# Nanobody replacements against a Thermoprotei transcription elongation factor

The surface this nanobody covers, on a transcription elongation factor from Thermoprotei, combines strands, loops and part of a helix, with acidic residues among exposed tyrosines and nonpolar side chains. Every structure here is modelled, and each effect on binding comes from a calculation on the interface rather than an experiment.

Target: MGSSSIRGARLGRRKKRRKVVKVVRRLPKIFQCPACGMVALTVSMDEVETETGPSKVAYIICNNPSCCLRAELYGLPMIFEPVDAYSKFVDLYNAGEVGVRFECASEGEERREGE

Starting nanobody: QVQLVESGGGLVQAGGSLRLSCAASGRTSSILLVGWFRQAQGKEREFVATIAWYNGRTYYTNSVKGRFTISRDDATNTVYLQMNSLKPEDTAIYYCAAAAEGIITNIESESRYNYWGQGTQVTVSS

The predicted pose of the binder on its target:
């Protein structure tokens, strides 16, 4: 998929005429937060390398400024996509089996949190 | 298969500072998190701070935010807890712990940490 930017680049286009084509893109999915009910929860994922191979971590953030839920799931299988991590998170949340925090930044308080 | 050795504890006056060290050895490439828990006399062990091994993301219990900083030195596989503005209620045995197995669904739960050091005493006099 050649939209990573490169700079463009573009890399493979030096010898050939590059044409501009419309790239089909999937928008990030925003999910319903199980704590506040708002459609404001995002799931982002990173790969983490371990000695037995890579695994995934999911970071779960509710963007409702009256909720600010934060949670993490480390050690997920590489096949997980954000929707899979969301489904697992909701099941764990409803069972009381996931650690969650509510960390809203506010203007007078956000300054020197442990960086 | 992971060994953790704490050091740096001691006696310090209130308002002072102390830096704890946790040296990790063995199969350290399997570690996902290394953190600190503490246990005051007569109390249950509680979460203090943890750091994600490969990406450096940090997490703190509320009572230490802004005073304690957790960090990792990749070259020596050592995790540090810098403790500033110490209070008598910070007096406890501090344990280093590592999470290396399974899916970690609560980074603050000691049951998710598989490997533990022996602990180092921190005493803050008023």
């Amino acid at each position: 998929m050649g939209s990573s930017s490169i700079r463009g680049a573009r890399l493979g286009r030096r010898k050939k005429r590059r044409k501009v084509v419309k790239v089909v893109r999937r928008l990030p999915k925003i999910f319903q937060c199980p704590a506040c009910g708002m459609v404001a929860l995002t799931v982002s994922m990173d790969e983490v390398e371990t000695e037995t191979g890579p695994s995934k971590v999911a970071y779960i953030i509710c963007n409702n400024p009256s909720c600010c839920l934060r949670a993490e799931l480390y050690g997920l299988p590489m096949i997980f996509e954000p929707v899979d991590a969301y489904s697992k998170f909701v099941d764990l949340y409803n069972a009381g089996e996931v650690g969650v925090r509510f960390e809203c930044a506010s203007e007078g308080e956000e300054r020197r949190e442990g960086e | 298969q992971v060994q953790l050795v704490e050091s740096g504890g001691g006696l310090v006056q209130a308002g002072g500072s102390l830096r704890l060290s946790c040296a990790a050895s063995g199969r350290t490439s399997s570690i996902l998190l290394v953190g600190w828990f503490r246990q005051a006399q007569g109390k249950e062990r509680e979460f203090v701070a943890t750091i994600a091994w490969y990406n450096g993301r940090t997490y703190y219990t509320n009572s230490v935010k802004g005073r304690f900083t957790i960090s990792r030195d990749d070259a020596t596989n050592t995790v540090y807890l810098q403790m500033n503005s110490l209070k008598p209620e910070d007096t406890a045995i501090y344990y280093c712990a590592a999470a290396a197995e399974g899916i970690i669904t609560n980074i603050e739960s000691e049951s998710r940490y598989n490997y533990w050091g022996q602990g180092t005493q921190v005493t803050v006099s008023s």

Numbering is sequential along each chain, with no antibody scheme. Replacements are always in the binder, whose variable loops are CDR1, CDR2 and CDR3. At the outset, CDR1 reaches target E51, CDR2 meets the strands, and CDR3 runs from target Y74 to G99. Each candidate is made from, and compared with, the running best, initially the starting nanobody.

## I107→T

Q: What does threonine do at this CDR3 position?

A: It is predicted to destabilize the complex greatly. Binder I107 rests against target Y74, whereas the candidate has no reliable pose. A smaller, more polar side chain probably covers that ring less well.

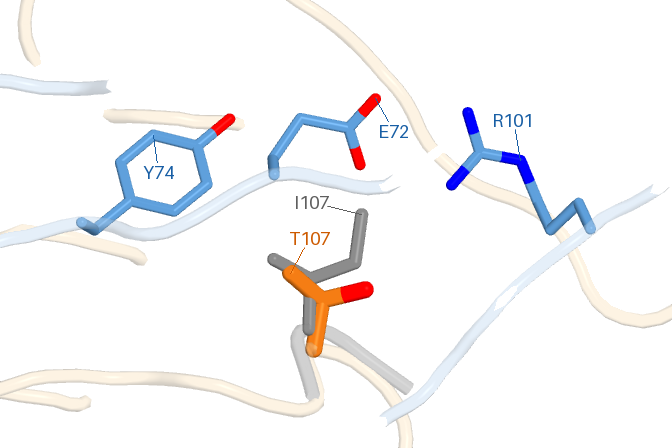
I107→T near target E72, Y74 and R101, with the old side chain gray, the new one orange and target residues blue. Each close-up shows one of several predicted models, with close polar atoms joined by dashes; the text follows the consensus of the predictions, so the two can differ.

## S29→H, L32→W, Y54→S, I104→Y

Q: How does this set, spanning all three loops, fare?

A: The predicted harm is large. Binder S29 hydrogen-bonds to target E51, L32 grazes the surface, Y54 lies along target V48 to T50, and I104 holds target Y74. Three side chains grow and one shrinks, but the candidate's placement is uncertain and none can be singled out.

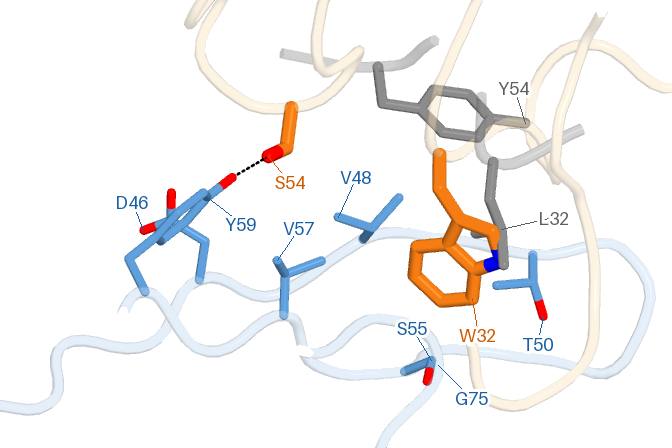
L32→W and Y54→S beside target V48, T50, S55 and G75.

## R27→H, L33→I, N55→T, Y59→W

Q: What follows from these CDR1 and CDR2 replacements?

A: They are predicted to be very harmful. Binder R27 forms a salt bridge with target E51, L33 and Y59 meet target Y74, and N55 hydrogen-bonds to the target's own Y59. No dependable pose emerges. Mostly neutral histidine and hydroxyl-free tryptophan could each forfeit a polar interaction, though neither is tested alone.

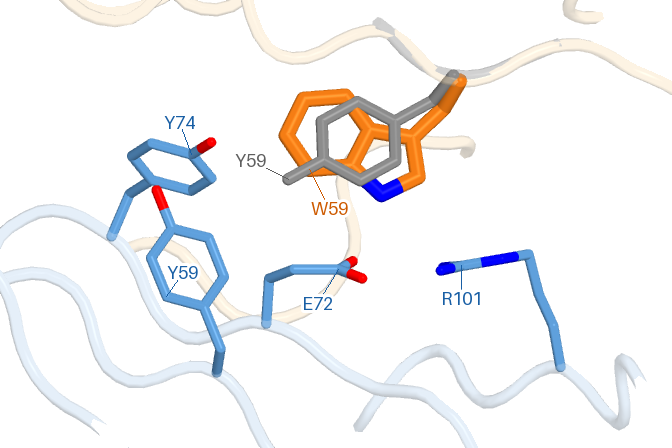
Y59→W, overlaid on the earlier pose, with target E72 and Y74.

## T105→P

Q: What happens with proline in CDR3?

A: Strong destabilization is predicted. Binder T105 nestles against target L73, L92 and V98 and hydrogen-bonds to the backbones of E97 and G99. Proline lacks a hydroxyl and restricts the loop, either of which may matter in this sequence, but the model cannot place the candidate with confidence.

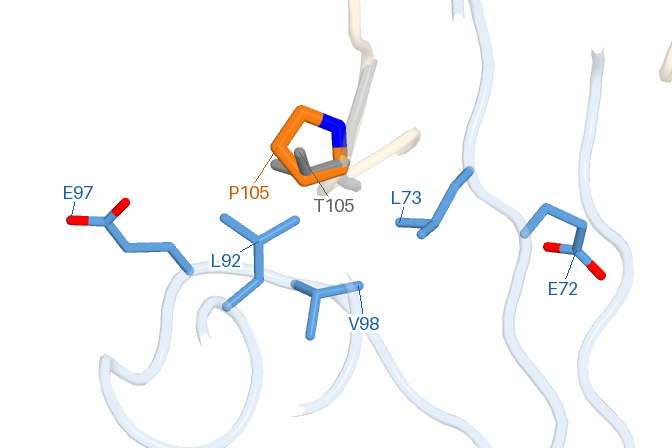
T105→P among target L73, L92, E97 and V98.

## I103→W

Q: How does tryptophan compare with this CDR3 isoleucine?

A: It is predicted to be harmful, though less drastically than the preceding replacements. Binder I103 sits against target L76 and K88. The bulky ring may fit poorly there, but its contacts remain unresolved.

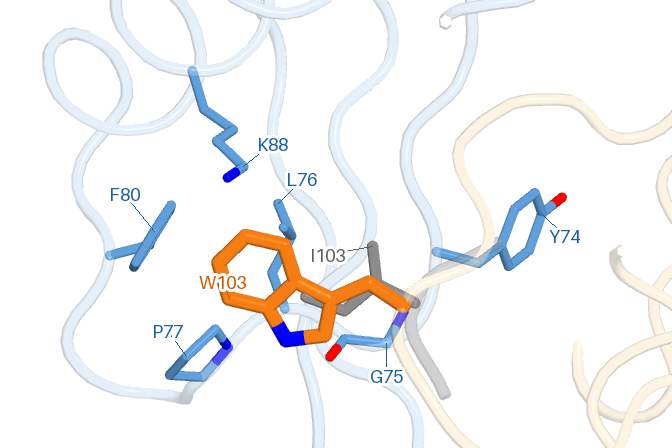
I103→W near target L76, F80 and K88.

## R57→E

Q: What does reversing this CDR2 charge do?

A: The complex is predicted to be greatly destabilized. Binder R57 lies against target Y59, and the glutamate candidate has no trustworthy pose. Arginine's flat, positive end plausibly suits an aromatic ring better than a carboxylate does.

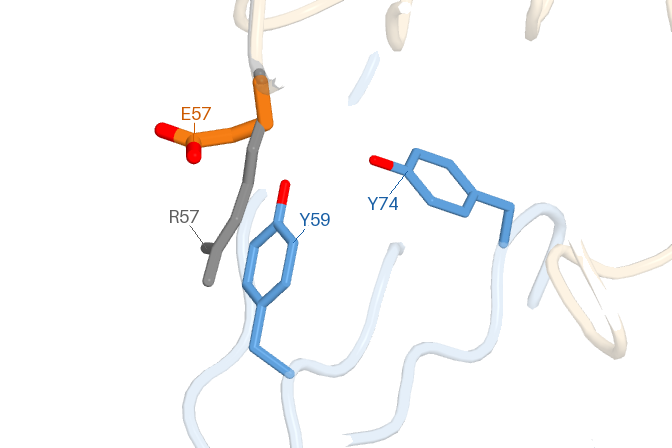
R57→E, superimposed on the earlier pose, with target Y59 and Y74.

## S29→F, Y54→N, R57→L, N106→K

Q: What is the joint effect of these replacements?

A: They are predicted to destabilize the complex severely. Binder S29 loses its hydroxyl beside target E51, Y54 its ring beside V48, and R57 its charge beside Y59, while N106 becomes lysine next to target G99. Without a credible pose, their shares cannot be separated.

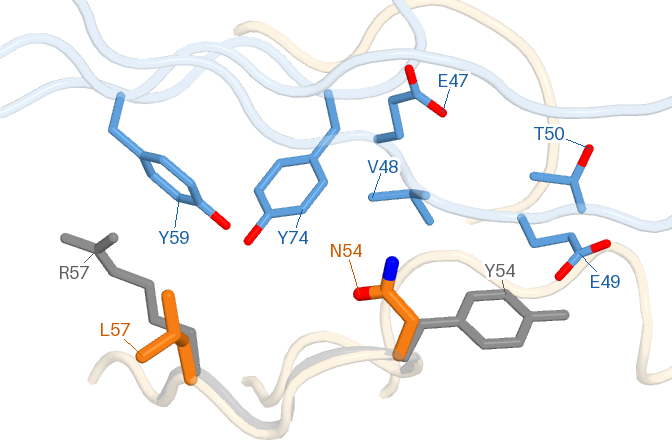
Y54→N and R57→L, laid onto the earlier pose, with target V48, E49 and Y59.

## Y54→L, R57→S, Y59→F, N106→S

Q: How do smaller side chains in CDR2 and CDR3 fare?

A: Substantial harm is predicted, and the binding arrangement becomes uncertain. Binder Y59 loses the hydroxyl available to bond with target Y74, while positions 54, 57 and 106 offer less surface to target V48, Y59 and G99, respectively. Any of these could contribute.

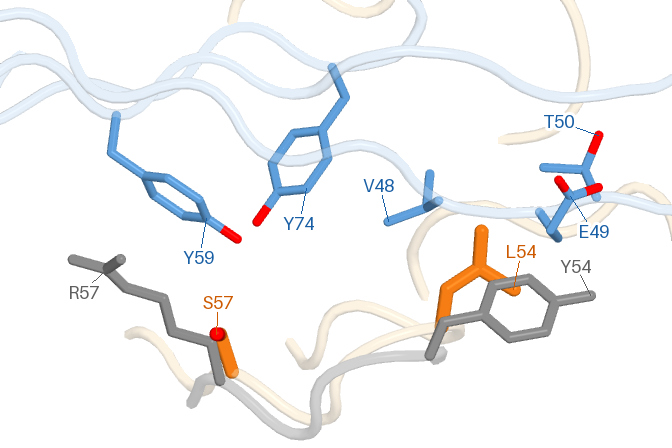
Y54→L and R57→S facing target V48, E49, T50 and Y59.

## Y54→K

Q: What does lysine do at this CDR2 position?

A: It is predicted to stabilize the complex, and this candidate becomes the running best. Binder Y54 touches target V48, E49 and T50 and hydrogen-bonds to the E49 backbone; K54 keeps only the packing against V48 and E49. Contacts alone do not explain the gain. A positive charge may suit this acidic stretch, although no salt bridge appears.

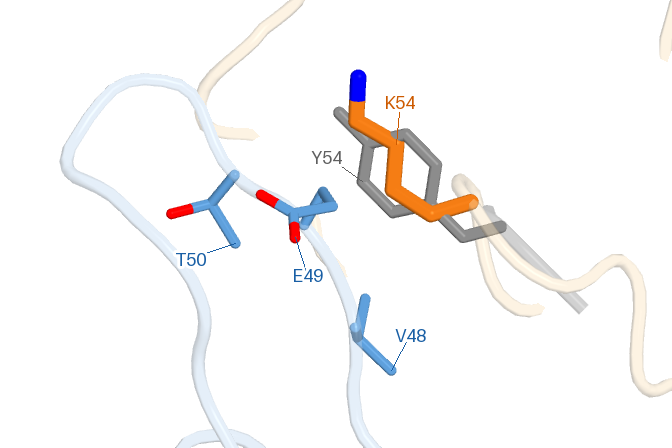
Y54→K alongside target V48, E49 and T50.

## L32→Y, L33→Q, Y59→H, I103→V

Q: With K54 carried forward, what does this set do?

A: It is predicted to be very harmful. Binder L32 only skims the target, but L33 and Y59 engage target Y74, and I103 meets L76 and K88. Glutamine, histidine and valine might thin this nonpolar cover, though the pose is too doubtful to tell.

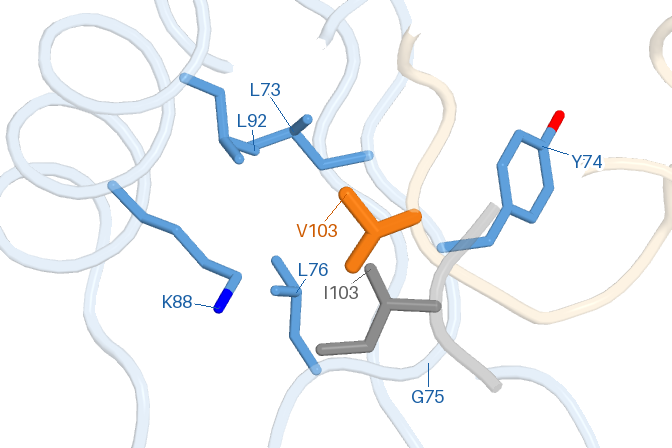
I103→V near target L76, K88 and L92.

## S30→H, L33→Y, G102→Q, E108→W

Q: What comes of larger side chains in CDR1 and CDR3?

A: The prediction is a large destabilization. Binder L33 leans on target Y74, while S30, G102 and E108 only brush target E51, Y74 with G75, and R101, respectively. No convincing pose is found. Crowding is one possibility, since a light contact need not mean spare room.

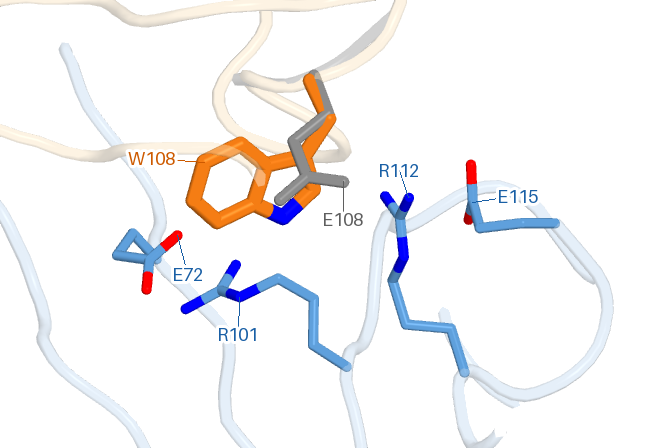
E108→W, overlaid on the earlier pose, with target E72, R101 and R112.

## S29→L, R57→E, G102→F, I104→M

Q: How does the complex respond to this combination?

A: It is predicted to be heavily destabilized, with no reliable arrangement. R57→E, already unfavorable alone, may be enough to explain this. Binder S29 also loses its hydroxyl at target E51, and both G102 and I104 change shape beside target Y74.

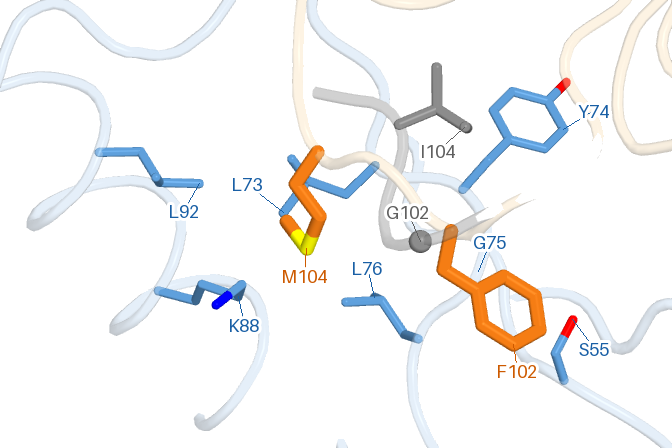
G102→F and I104→M, set on the earlier pose, with target Y74, G75 and L76.

## S29→R, K54→M, Y59→T, T105→S

Q: What do these replacements do together?

A: They are predicted to do considerable harm. Arginine at binder position 29 might seem suited to target E51, but no firm pose supports that pairing. The candidate also gives up the K54 charge, the ring against target E72 and a methyl group near target L92 and V98, so the cause is unclear.

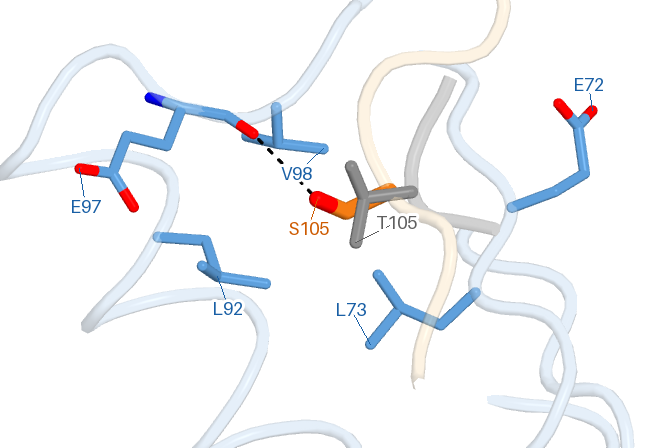
T105→S among target L73, L92, E97 and V98.

## N55→F

Q: What does phenylalanine do in this part of CDR2?

A: It is predicted to be very harmful. Binder N55 hydrogen-bonds to target Y59, which a phenyl ring cannot do in the same way. The candidate's contacts are uncertain; the ring's bulk or a strained loop could matter as well as the missing bond.

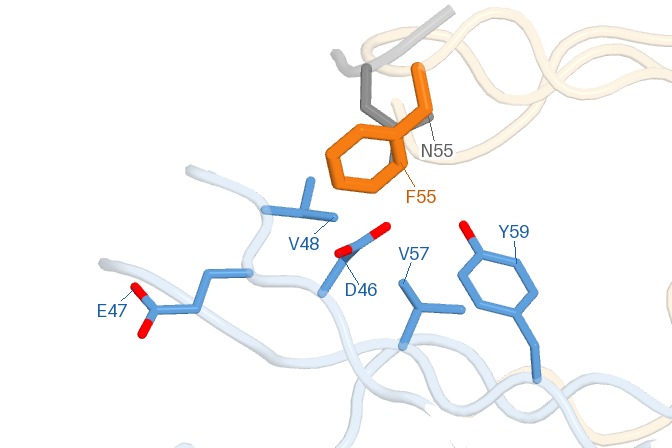
N55→F near target V48, V57 and Y59.

## N55→G, E101→K, T105→P, R112→Y

Q: What is the outcome of these CDR2 and CDR3 replacements?

A: Together they are predicted to be helpful, and all are carried into the running best. Binder G55 gives up the bond to target Y59, position 101 still makes no lasting contact, and Y112 grazes target E97. P105 retains target L92, V98 and the backbone bond with G99, but loses L73 and the bond to E97. Binder I103 leaves target K88.

These contacts do not account for the gain, and loop shape or charge may be involved. No single replacement earns the credit. T105→P was unfavorable alone in the starting nanobody, so its effect appears to depend on the surrounding sequence.

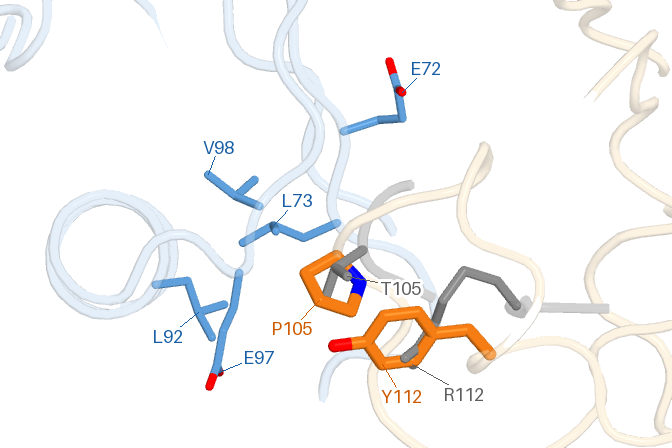
T105→P and R112→Y with target L73, L92, E97 and V98.

## P105→H

Q: How does histidine compare with this CDR3 proline?

A: It is predicted to destabilize the complex sharply. Binder H105 keeps proline's contacts with target L92, V98 and G99, and I103 even regains target K88, so the contacts do not explain the loss. In this sequence, proline may shape the loop better or suit the nonpolar patch better.

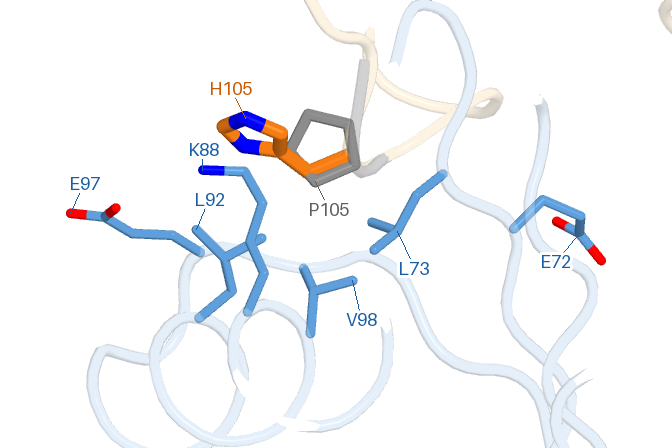
P105→H beside target K88, L92 and V98.

## K54→Y, P105→T, N106→L, E108→D

Q: What happens when two original residues return alongside two new ones?

A: The predicted effect is very harmful, leaving no well-defined pose. In the running best, binder K54 touches target V48, P105 and N106 engage V98 and G99, and E108 skims R101. Undoing the favorable lysine replacement probably contributes, but is not isolated here.

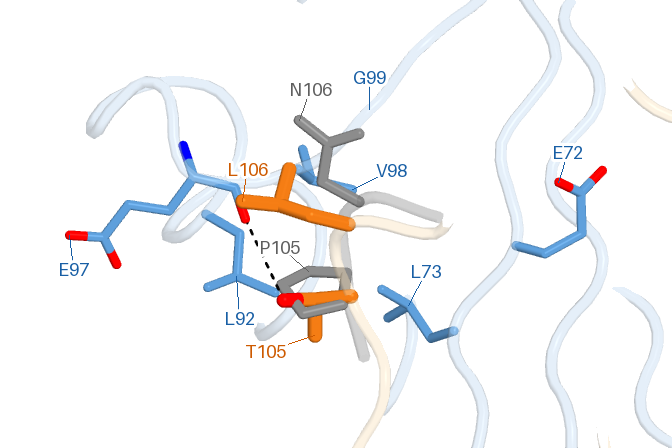
P105→T and N106→L near target L92, V98 and G99.

## S30→A, R57→D, T58→S, Y112→L

Q: How does this set across the three loops fare?

A: A large destabilization is predicted. The pose shifts: binder A30 meets target T50 and E51, L32 gains T50, and D57 hydrogen-bonds to target Y59 where arginine lay against it. Binder positions 58 and 112 lose faint contacts with target R112 and E97, and I107 leaves target E72. The result echoes R57→E, although aspartate cannot be blamed alone.

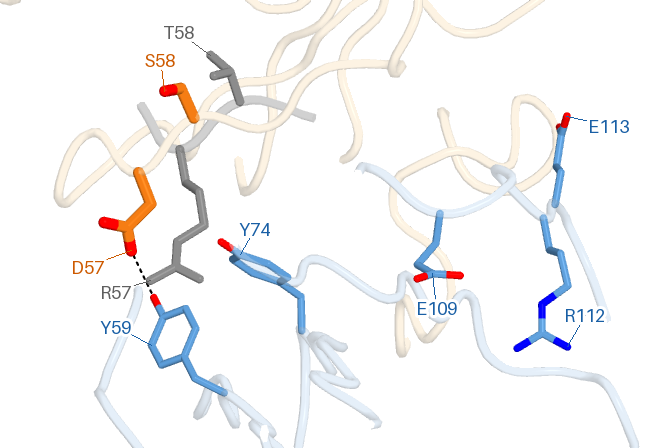
R57→D and T58→S with target Y59, Y74 and R112.

## The resulting design

The overall best carries Y54→K, N55→G, E101→K, T105→P and R112→Y. Its modelled interface is confident, and it is predicted to form a much more stable complex than the starting nanobody.

Final nanobody: QVQLVESGGGLVQAGGSLRLSCAASGRTSSILLVGWFRQAQGKEREFVATIAWKGGRTYYTNSVKGRFTISRDDATNTVYLQMNSLKPEDTAIYYCAAAAKGIIPNIESESYYNYWGQGTQVTVSS

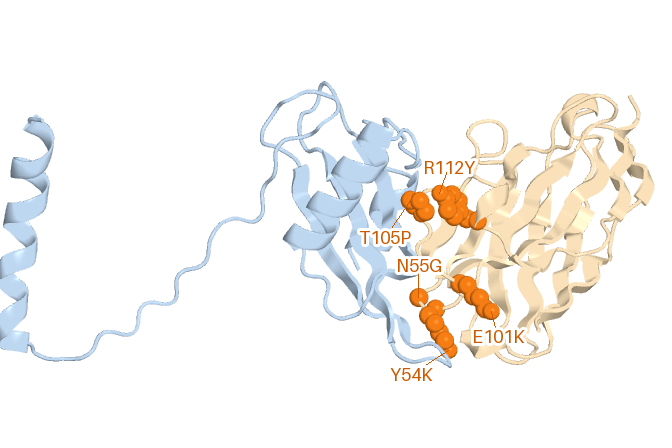
The whole final complex, with the target pale blue, the binder pale orange and side chains that differ from the start as orange spheres.

## What the predictions favor

Target Y74 is the hub of the modelled interface. Binder L33, A52, Y59, I104 and I107 surround it, with hydrogen bonds from Y59 and the I104 backbone. The predictions favor keeping this largely nonpolar cover, along with a moderately sized aliphatic residue at binder position 103 against target L76.

The acidic edges pair with positive or polar groups: binder R27 and S29 hold target E51, and framework K65 bridges to target E103, though none is tested alone. Single replacements support lysine at binder position 54, by target V48, and arginine over glutamate at 57, on target Y59.

Against target L92 and V98, binder P105 is favored in the company of K54, G55, K101 and Y112, with its backbone bond to target G99 intact and N106 alongside.

The predictions argue against bulky rings at binder positions 55 and 103, histidine at 105, acid at 57 and threonine at 107. They also caution against judging a replacement by added contacts, since both gains come with the changed residues giving up hydrogen bonds.